Student: This site on a pyridoxamine 5'-phosphate oxidase family protein from Streptomycetaceae combines a helix rich in small, nonpolar residues with charged loops nearby. How can a minibinder cover the one while accommodating the other?

The target is: MTVNGTSELDHAQCLALLGACRYGRVVFTDQALPVVVPVSCLLDRDGVVIGGCDDRRLDRLRDGDVVVFQADRASEAGDVTESVTVTGYTHSIHDAHEIDRIIGLAVDGYWCPKADEKIMSIGLTIVDGRRYLRAAG

The starting binder is: MKKEYDDNDVYYAELPDDTEIVIFRYGYYKFVDEEDNEKDGEFESVQEIIDKLEEAGIEVKKV

Modelled complex:
């Protein structure tokens, strides 16, 4: 399959895509190997907030680790795909009031963290987005 | 006629001075200028900020 074009998203378009996505994946290095973990996500004031049900691989992340988060979506017609990538530092969220606020941001219940689930934010140090156009759209 | 906007949705608008506004949950928004500098703020709701933008003649798109 041939992609008919690729263009960059500007910063505002990247933020818009991040805000619209409900899940993505986080990529990090564990013992010199790349690890990819699917996560629930949302855009908050301080960055992208992530968590993953029953995925113990996230337990290896420590505050200040550099990770990559990526999310994407396809248009309803399937002729456009957009992807956004965030490189940033992790920060674990432990405050109960902050966790309650974050759970409330997922208003349709798409993210339902367990009591001991690790919840982290990823700062928006580097944000890069791309748009891919499929054949003759 | 008054539109109903969803707090879960993200909206986007381009202002006349080439700044862009991204509106996401609970009326939280960011302005992004040509140099990718950010400034943020809040309205009481997504409905409120979109209504003001549309009254000013600015087209608002759902992302």
């Amino acid at each position: 399959m041939t992609v008919n074009g690729t263009s960059e998203l500007d910063h505002a378009q990247c933020l818009a895509l991040l805000g619209a996505c409900r899940y993505g994946r986080v990529v990090f290095t564990d013992q010199a190997l790349p690890v990819v973990v699917p996560v629930s996500c949302l855009l908050d004031r301080d960055g992208v907030v992530i968590g993953g049900c029953d995925d113990r691989r996230l337990d290896r992340l420590r505050d200040g680790d550099v990770v990559v988060f990526q999310a994407d979506r396809a248009s309803e017609a399937g002729d456009v795909t957009e992807s956004v990538t965030v490189t940033g530092y992790t920060h674990s969220i432990h405050d109960a009031h902050e966790i309650d606020r974050i759970i409330g941001l997922a208003v349709d219940g798409y993210w339902c963290p367990k009591a001991d689930e690790k919840i982290m934010s990823i700062g928006l140090t580097i944000v890069d987005g791309r748009r891919y156009l499929r054949a003759a759209g | 006629m008054k539109k109903e906007y969803d707090d879960n949705d993200v909206y986007y608008a381009e202002l006349p001075d080439d700044t862009e506004i991204v509106i996401f949950r609970y009326g939280y928004y960011k302005f992004v200028d040509e140099e990718d500098n950010e400034k943020d703020g809040e309205f009481e709701s997504v409905q409120e900020i979109i209504d003001k933008l549309e009254e000013a003649g600015i087209e608002v798109k759902k992302v």

Tutor: We can compare each variant with the incumbent, the best design so far. All structures and effects here are computed, and none rests on a binding measurement. Mutations are always in the binder.

Student: The first step combines Glu20His, Val22Ala, Glu42Trp and Val63Phe. On the target, Glu20 touches Ala12 near Asp10, Val22 covers Ala12 and Ala16, Glu42 forms a salt bridge with Arg45, and Val63 meets Ala16 and hydrogen-bonds through its backbone to Arg73.

Tutor: The set is predicted to destabilize the complex greatly, leaving no reliable pose. Lost packing and a lost charge pair could both contribute.

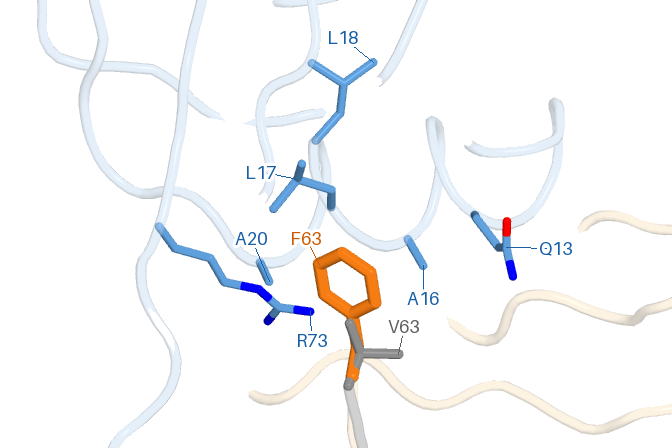
Val63Phe is overlaid on the earlier pose near target Ala16, Ala20 and Arg73, with the old side chain gray, the new one orange and target residues blue. Each close-up shows one of several predicted models, with close polar atoms joined by dashes; some don't hold up in repeat predictions, and the text doesn't count them.

Student: What about Tyr26Gly with Tyr28Phe? Tyr26 rests on target Leu105 and hydrogen-bonds to the backbone of target Gly104, while Tyr28 lies against target Arg45.

Tutor: This pair is predicted to stabilize the complex and becomes the incumbent. Gly26 only grazes Leu105, Phe28 stays on Arg45, and binder Arg25 gains a hydrogen bond to the backbone of target Ala20. Glycine may let the loop settle differently, though neither mutation is tested alone.

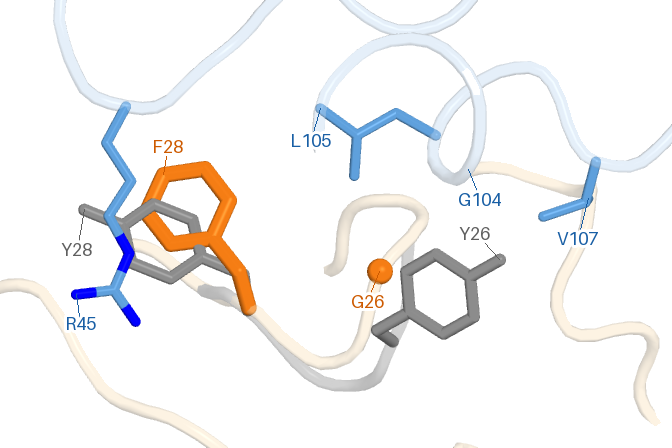
Tyr26Gly and Tyr28Phe appear with target Arg45, Gly104 and Leu105.

Student: Next come Glu20Ile and Glu42Asp, changing the acid near target Asp10 and the one paired with target Arg45.

Tutor: A large destabilization is predicted, with no dependable pose. Aspartate keeps the charge but may fall short of Arg45; the isoleucine could equally be responsible.

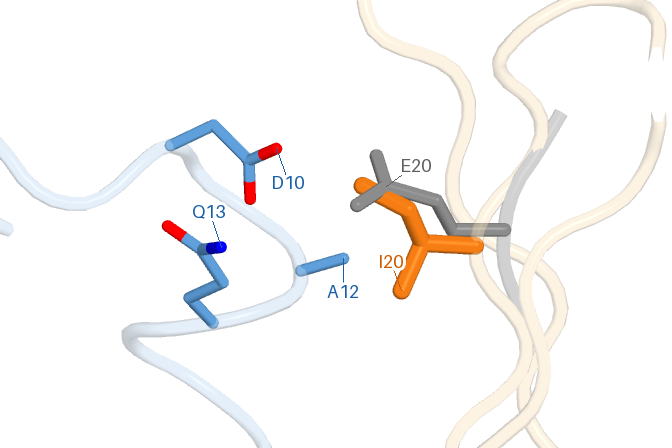
Glu20Ile is superimposed on the earlier pose beside target Asp10 and Ala12.

Student: And Val10Phe, Glu20Lys, Val22Ile and Gly26Tyr? The valines cover target Ala12, Ala16, Gly19 and Ala20 between them, Glu20 neighbors target Asp10, and Gly26 skims target Leu105.

Tutor: They are predicted to destabilize the complex severely, and its arrangement becomes uncertain. Lysine should complement Asp10, but larger side chains may hold the binder off the helix.

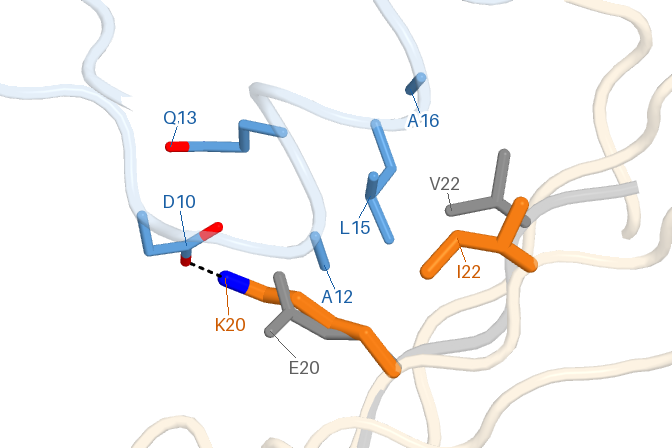
Glu20Lys and Val22Ile are shown with target Asp10, Ala12 and Ala16.

Student: Phe43Tyr changes a loop residue with no lasting target contact. Does that matter?

Tutor: It is predicted to stabilize the complex, so it is carried forward. Tyr43 makes no lasting contact either, and binder Arg25 loses its bond to target Ala20. The contacts don't explain the gain.

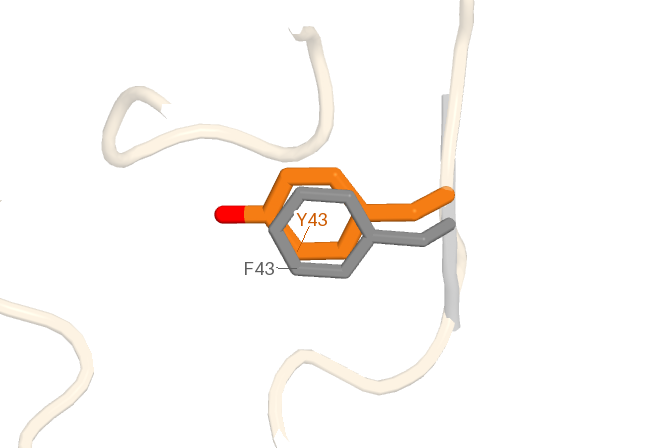
Phe43Tyr is shown with no target residue close enough to draw.

Student: Now take Arg25Val, Asp36Asn, Glu38Asp and Glu42Lys. Arg25 hydrogen-bonds to the backbone of target Gly19, near target Arg22. Asp36 and Glu38 touch target His11, Glu38 with a hydrogen bond, and Glu42 pairs with target Arg45.

Tutor: The prediction is a sharply destabilized complex without a trustworthy pose. Valine cannot make arginine's side-chain hydrogen bond, and lysine would plausibly repel Arg45.

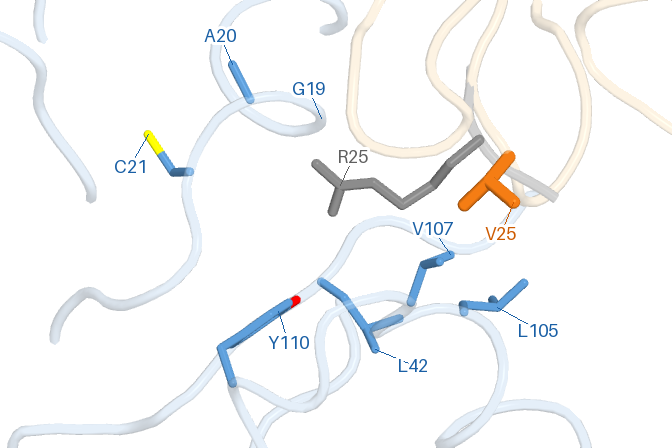
Arg25Val appears near target Gly19, Ala20 and Leu105.

Student: How about Asp6Ser, Phe31Ile, Asp40Glu and Ile49Leu? Only Asp40 reaches the target, just brushing Arg45.

Tutor: Together they are predicted to stabilize the complex, giving a new incumbent. Glu40 forms a salt bridge with Arg45, while the others stay off the interface. Glutamate's extra reach is a likely explanation, although its contribution isn't isolated.

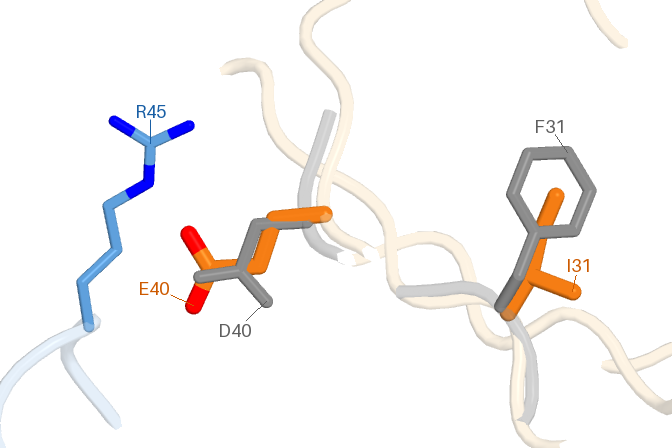
Asp40Glu and Phe31Ile are drawn with target Arg45.

Student: Val46Ala trims a residue in the binder's helix that has no steady target contact.

Tutor: That alone is predicted to destabilize the complex greatly. Ala46 also stays off the target, yet binder Arg25 loses its hydrogen bond to target Gly19. Perhaps the valine supports the fold that positions this loop.

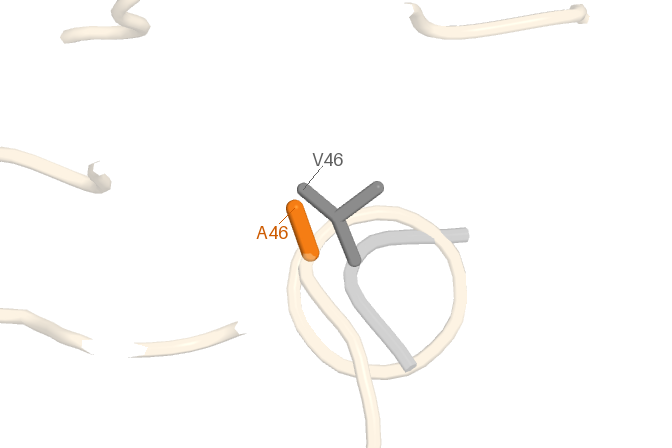
Val46Ala is shown without target residues, none being near enough.

Student: What of Asn8Gly, Arg25Glu, Phe28Tyr and Glu42Arg? Asn8 touches target Val107, Arg25 bonds to target Gly19, and Phe28 and Glu42 meet target Arg45.

Tutor: These are predicted to destabilize it heavily. Gly8 hardly reaches Val107, Glu25 rests there without the Gly19 bond, Tyr28 stays on Arg45, and Arg42 loses steady contact. The charge reversals probably remove useful polar anchors.

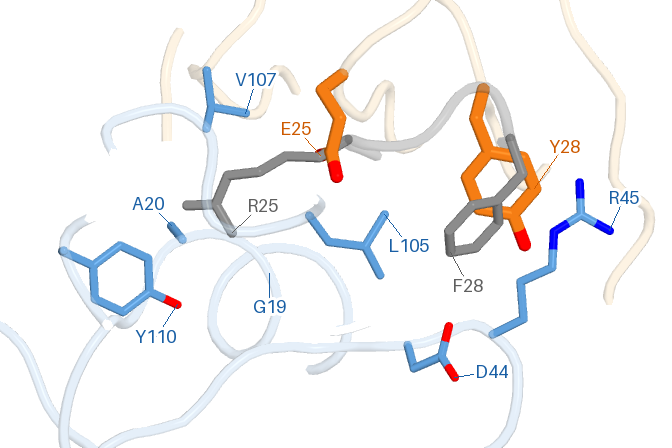
Arg25Glu and Phe28Tyr appear with target Gly19, Arg45 and Val107.

Student: Glu20Ser removes the acid that touches target Ala12 and sits near target Asp10.

Tutor: Predicted stability is essentially unchanged, so the incumbent stays. Ser20 scarcely touches Ala12. Either the repulsion is minor or its relief is offset by lost packing.

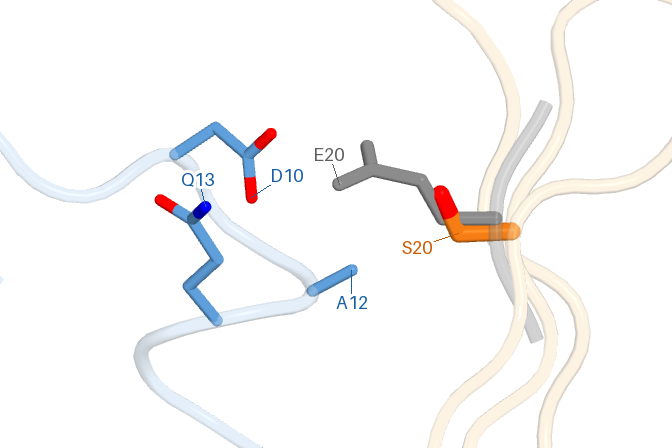
Glu20Ser is shown beside target Asp10 and Ala12.

Student: Consider Val10Trp with Phe28Thr. Val10 lies on target Ala16, Gly19 and Ala20, and Phe28 on target Arg45.

Tutor: The complex is predicted to be far less stable, with no convincing pose. Tryptophan may be too big for that close approach, and threonine offers Arg45 no ring to lie against.

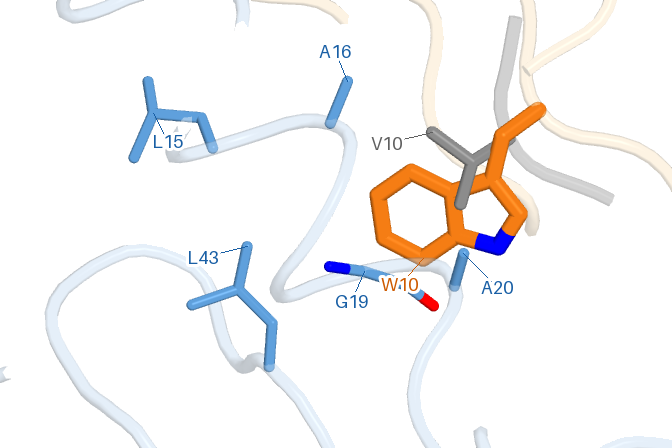
Val10Trp appears with target Ala16, Gly19 and Ala20.

Student: And Val22Met, Phe24Asp, Arg25Val and Phe28Gln? On the target, Val22 covers Ala12 and Ala16, Phe24 covers Leu15, Gly19 and Leu43, Arg25 bonds to Gly19, and Phe28 meets Arg45.

Tutor: Strong destabilization is predicted, and no pose is credible. Among several possible causes, aspartate would put a charge against a nonpolar patch, where shedding water is costly.

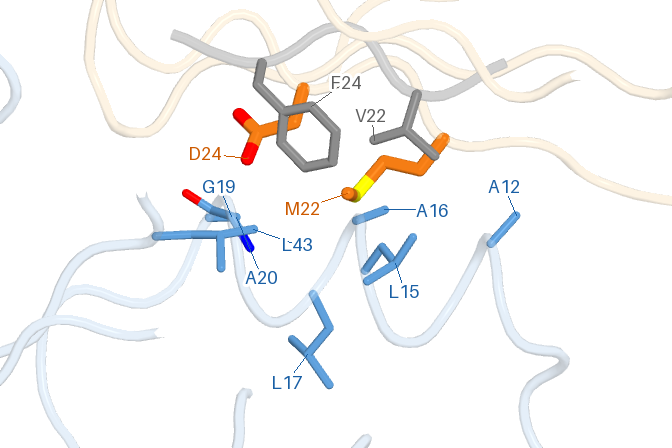
Val22Met and Phe24Asp are placed on the earlier pose near target Leu15, Ala16 and Leu43.

Student: Another step brings Glu20Pro, Gly26Asn, Phe28Tyr and Asp36Trp. The old residues touch target Ala12, Leu105, Arg45 and His11 respectively, Gly26 only faintly.

Tutor: This combination is predicted to destabilize the complex greatly, leaving its placement unresolved. Proline could disrupt the binder's strand, and tryptophan could crowd His11.

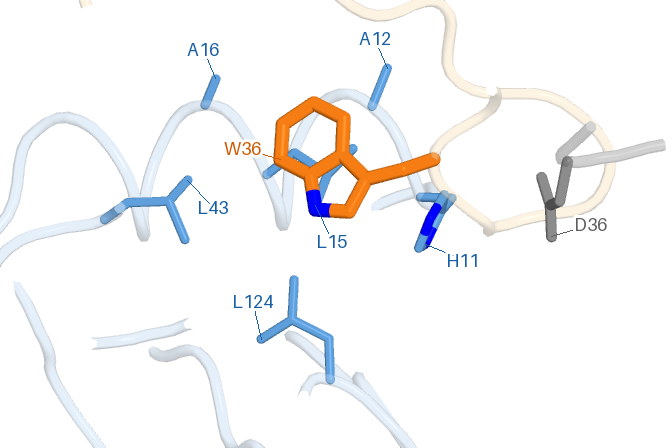
Asp36Trp is overlaid on the earlier pose near target His11 and Leu15.

Student: Met1Gln alters the binder's first residue, which has no steady target contact.

Tutor: It is predicted to leave stability about the same and isn't kept. Gln1 stays off the target too, and binder Val10 loses contact with target Ala16 at little apparent cost.

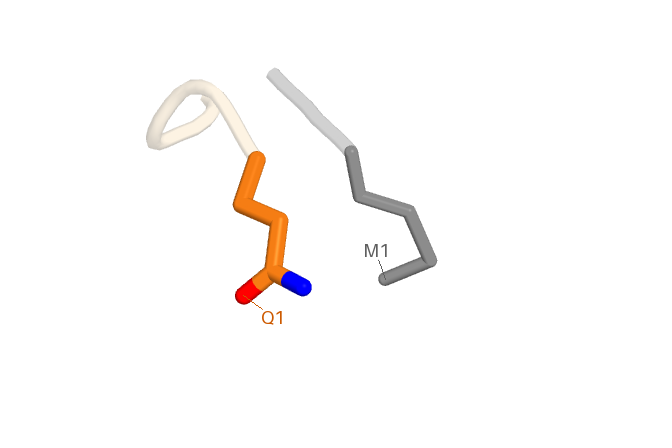
Met1Gln is shown with no target residue in drawing range.

Student: What happens with Arg25Met, Gly26Gln, Asp36Glu and Glu40Tyr? On the target, Arg25 bonds to Gly19, Gly26 grazes Leu105, Asp36 touches His11, and Glu40 pairs with Arg45.

Tutor: They are predicted to destabilize the complex substantially. Gln26 lies on Leu105, Glu36 on His11 and Tyr40 on Arg45, but Met25 has no steady contact and binder Asn8 leaves target Val107. The new packing seemingly cannot replace the lost hydrogen bond and salt bridge.

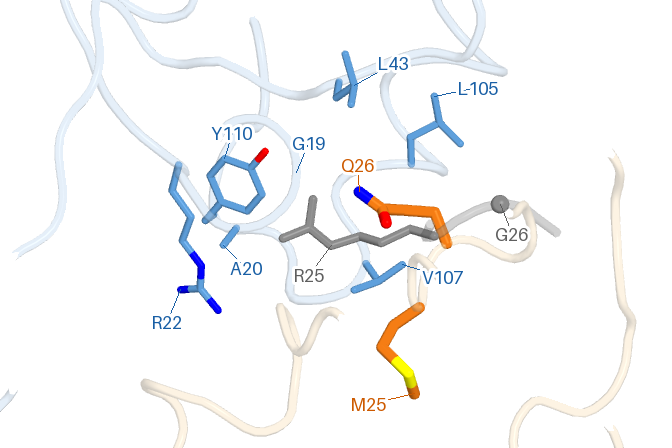
Arg25Met and Gly26Gln appear with target Gly19, Arg22 and Leu105.

Student: Then Tyr12Leu and Thr19Ser? Tyr12 rests on target Gln13, while Thr19 has no regular partner.

Tutor: No real change in stability is predicted, and the incumbent stands. Leu12 touches target Ala12 as well as Gln13, and Ser19 remains unengaged, so the ring seems dispensable here.

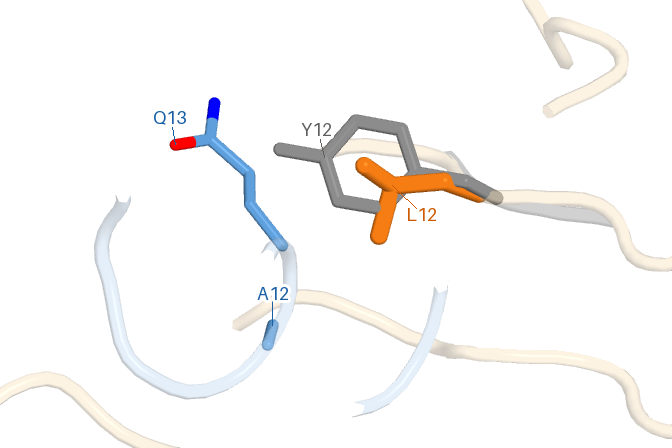
Tyr12Leu is drawn with target Ala12 and Gln13.

Student: Val22Phe enlarges the side chain over target Ala12 and Ala16.

Tutor: By itself, it is predicted to destabilize the complex greatly. Phe22 still touches both alanines, but binder Val10 loses target Ala16 and binder Tyr12 loses target Gln13. Meanwhile binder Phe28 and Lys30 pick up target Asp44 and Leu15, respectively. This suggests the ring shifts the binder out of its close fit.

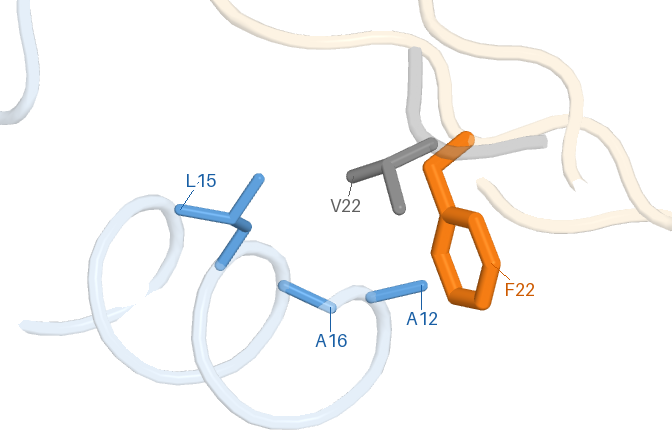
Val22Phe is shown against target Ala12, Leu15 and Ala16.

Student: Asn8Asp adds a charge to the residue touching target Val107.

Tutor: It is predicted neither to stabilize nor to destabilize the complex appreciably, and isn't adopted. Asp8 keeps the contact, perhaps because its shape is so similar.

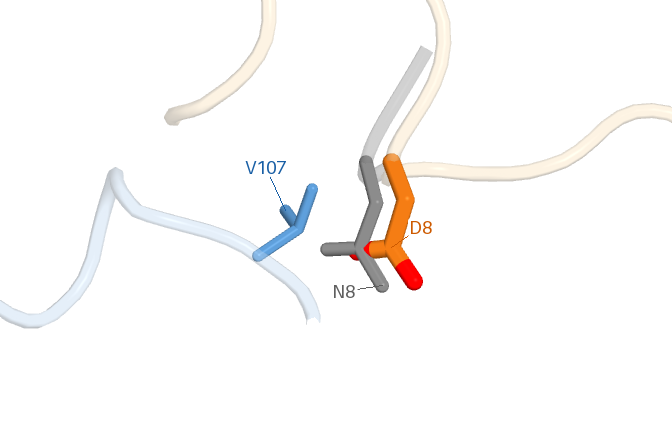
Asn8Asp appears beside target Val107.

Student: Which design comes out best overall?

Tutor: The one carrying Asp6Ser, Tyr26Gly, Tyr28Phe, Phe31Ile, Asp40Glu, Phe43Tyr and Ile49Leu. It is predicted to form a far more stable complex than the start, with a confidently modelled interface.

Its sequence is: MKKEYSDNDVYYAELPDDTEIVIFRGGFYKIVDEEDNEKEGEYESVQELIDKLEEAGIEVKKV

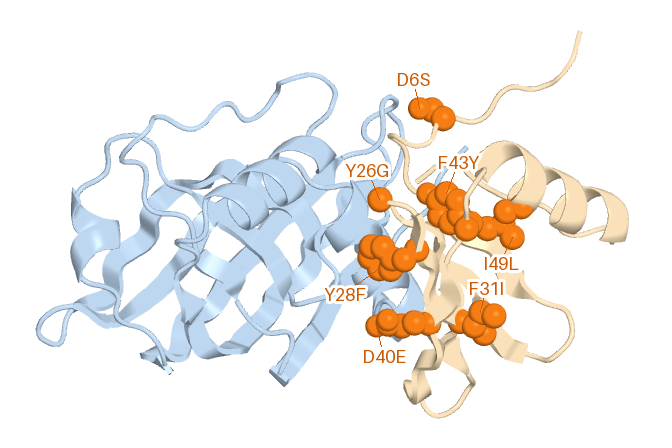
The whole final complex shows the target in pale blue, the binder in pale orange and the side chains that differ from the start as orange spheres.

Student: So what does this target want from a binder?

Tutor: The predictions favor compact nonpolar side chains at binder positions 10 and 22 against the target's alanine-rich helix, with binder Phe24 over target Leu15 and Leu43. Around target Arg45, they favor a ring at binder position 28 and glutamates at 40 and 42. The best design also keeps binder Arg25 bonded to target Gly19's backbone, beside a glycine at 26, and binder Asp36 and Glu38 on target His11. Most of these preferences are inferred from grouped mutations, while binder positions 1, 8, 12, 19 and 20 tolerate the mild changes described.

The clearest things to avoid are a bulky ring at binder position 22 and trimming binder Val46, even though it lies off the interface. Less certainly, the predictions also disfavor replacing binder Arg25, putting a charge at 24, or facing target Arg45 with a positive side chain.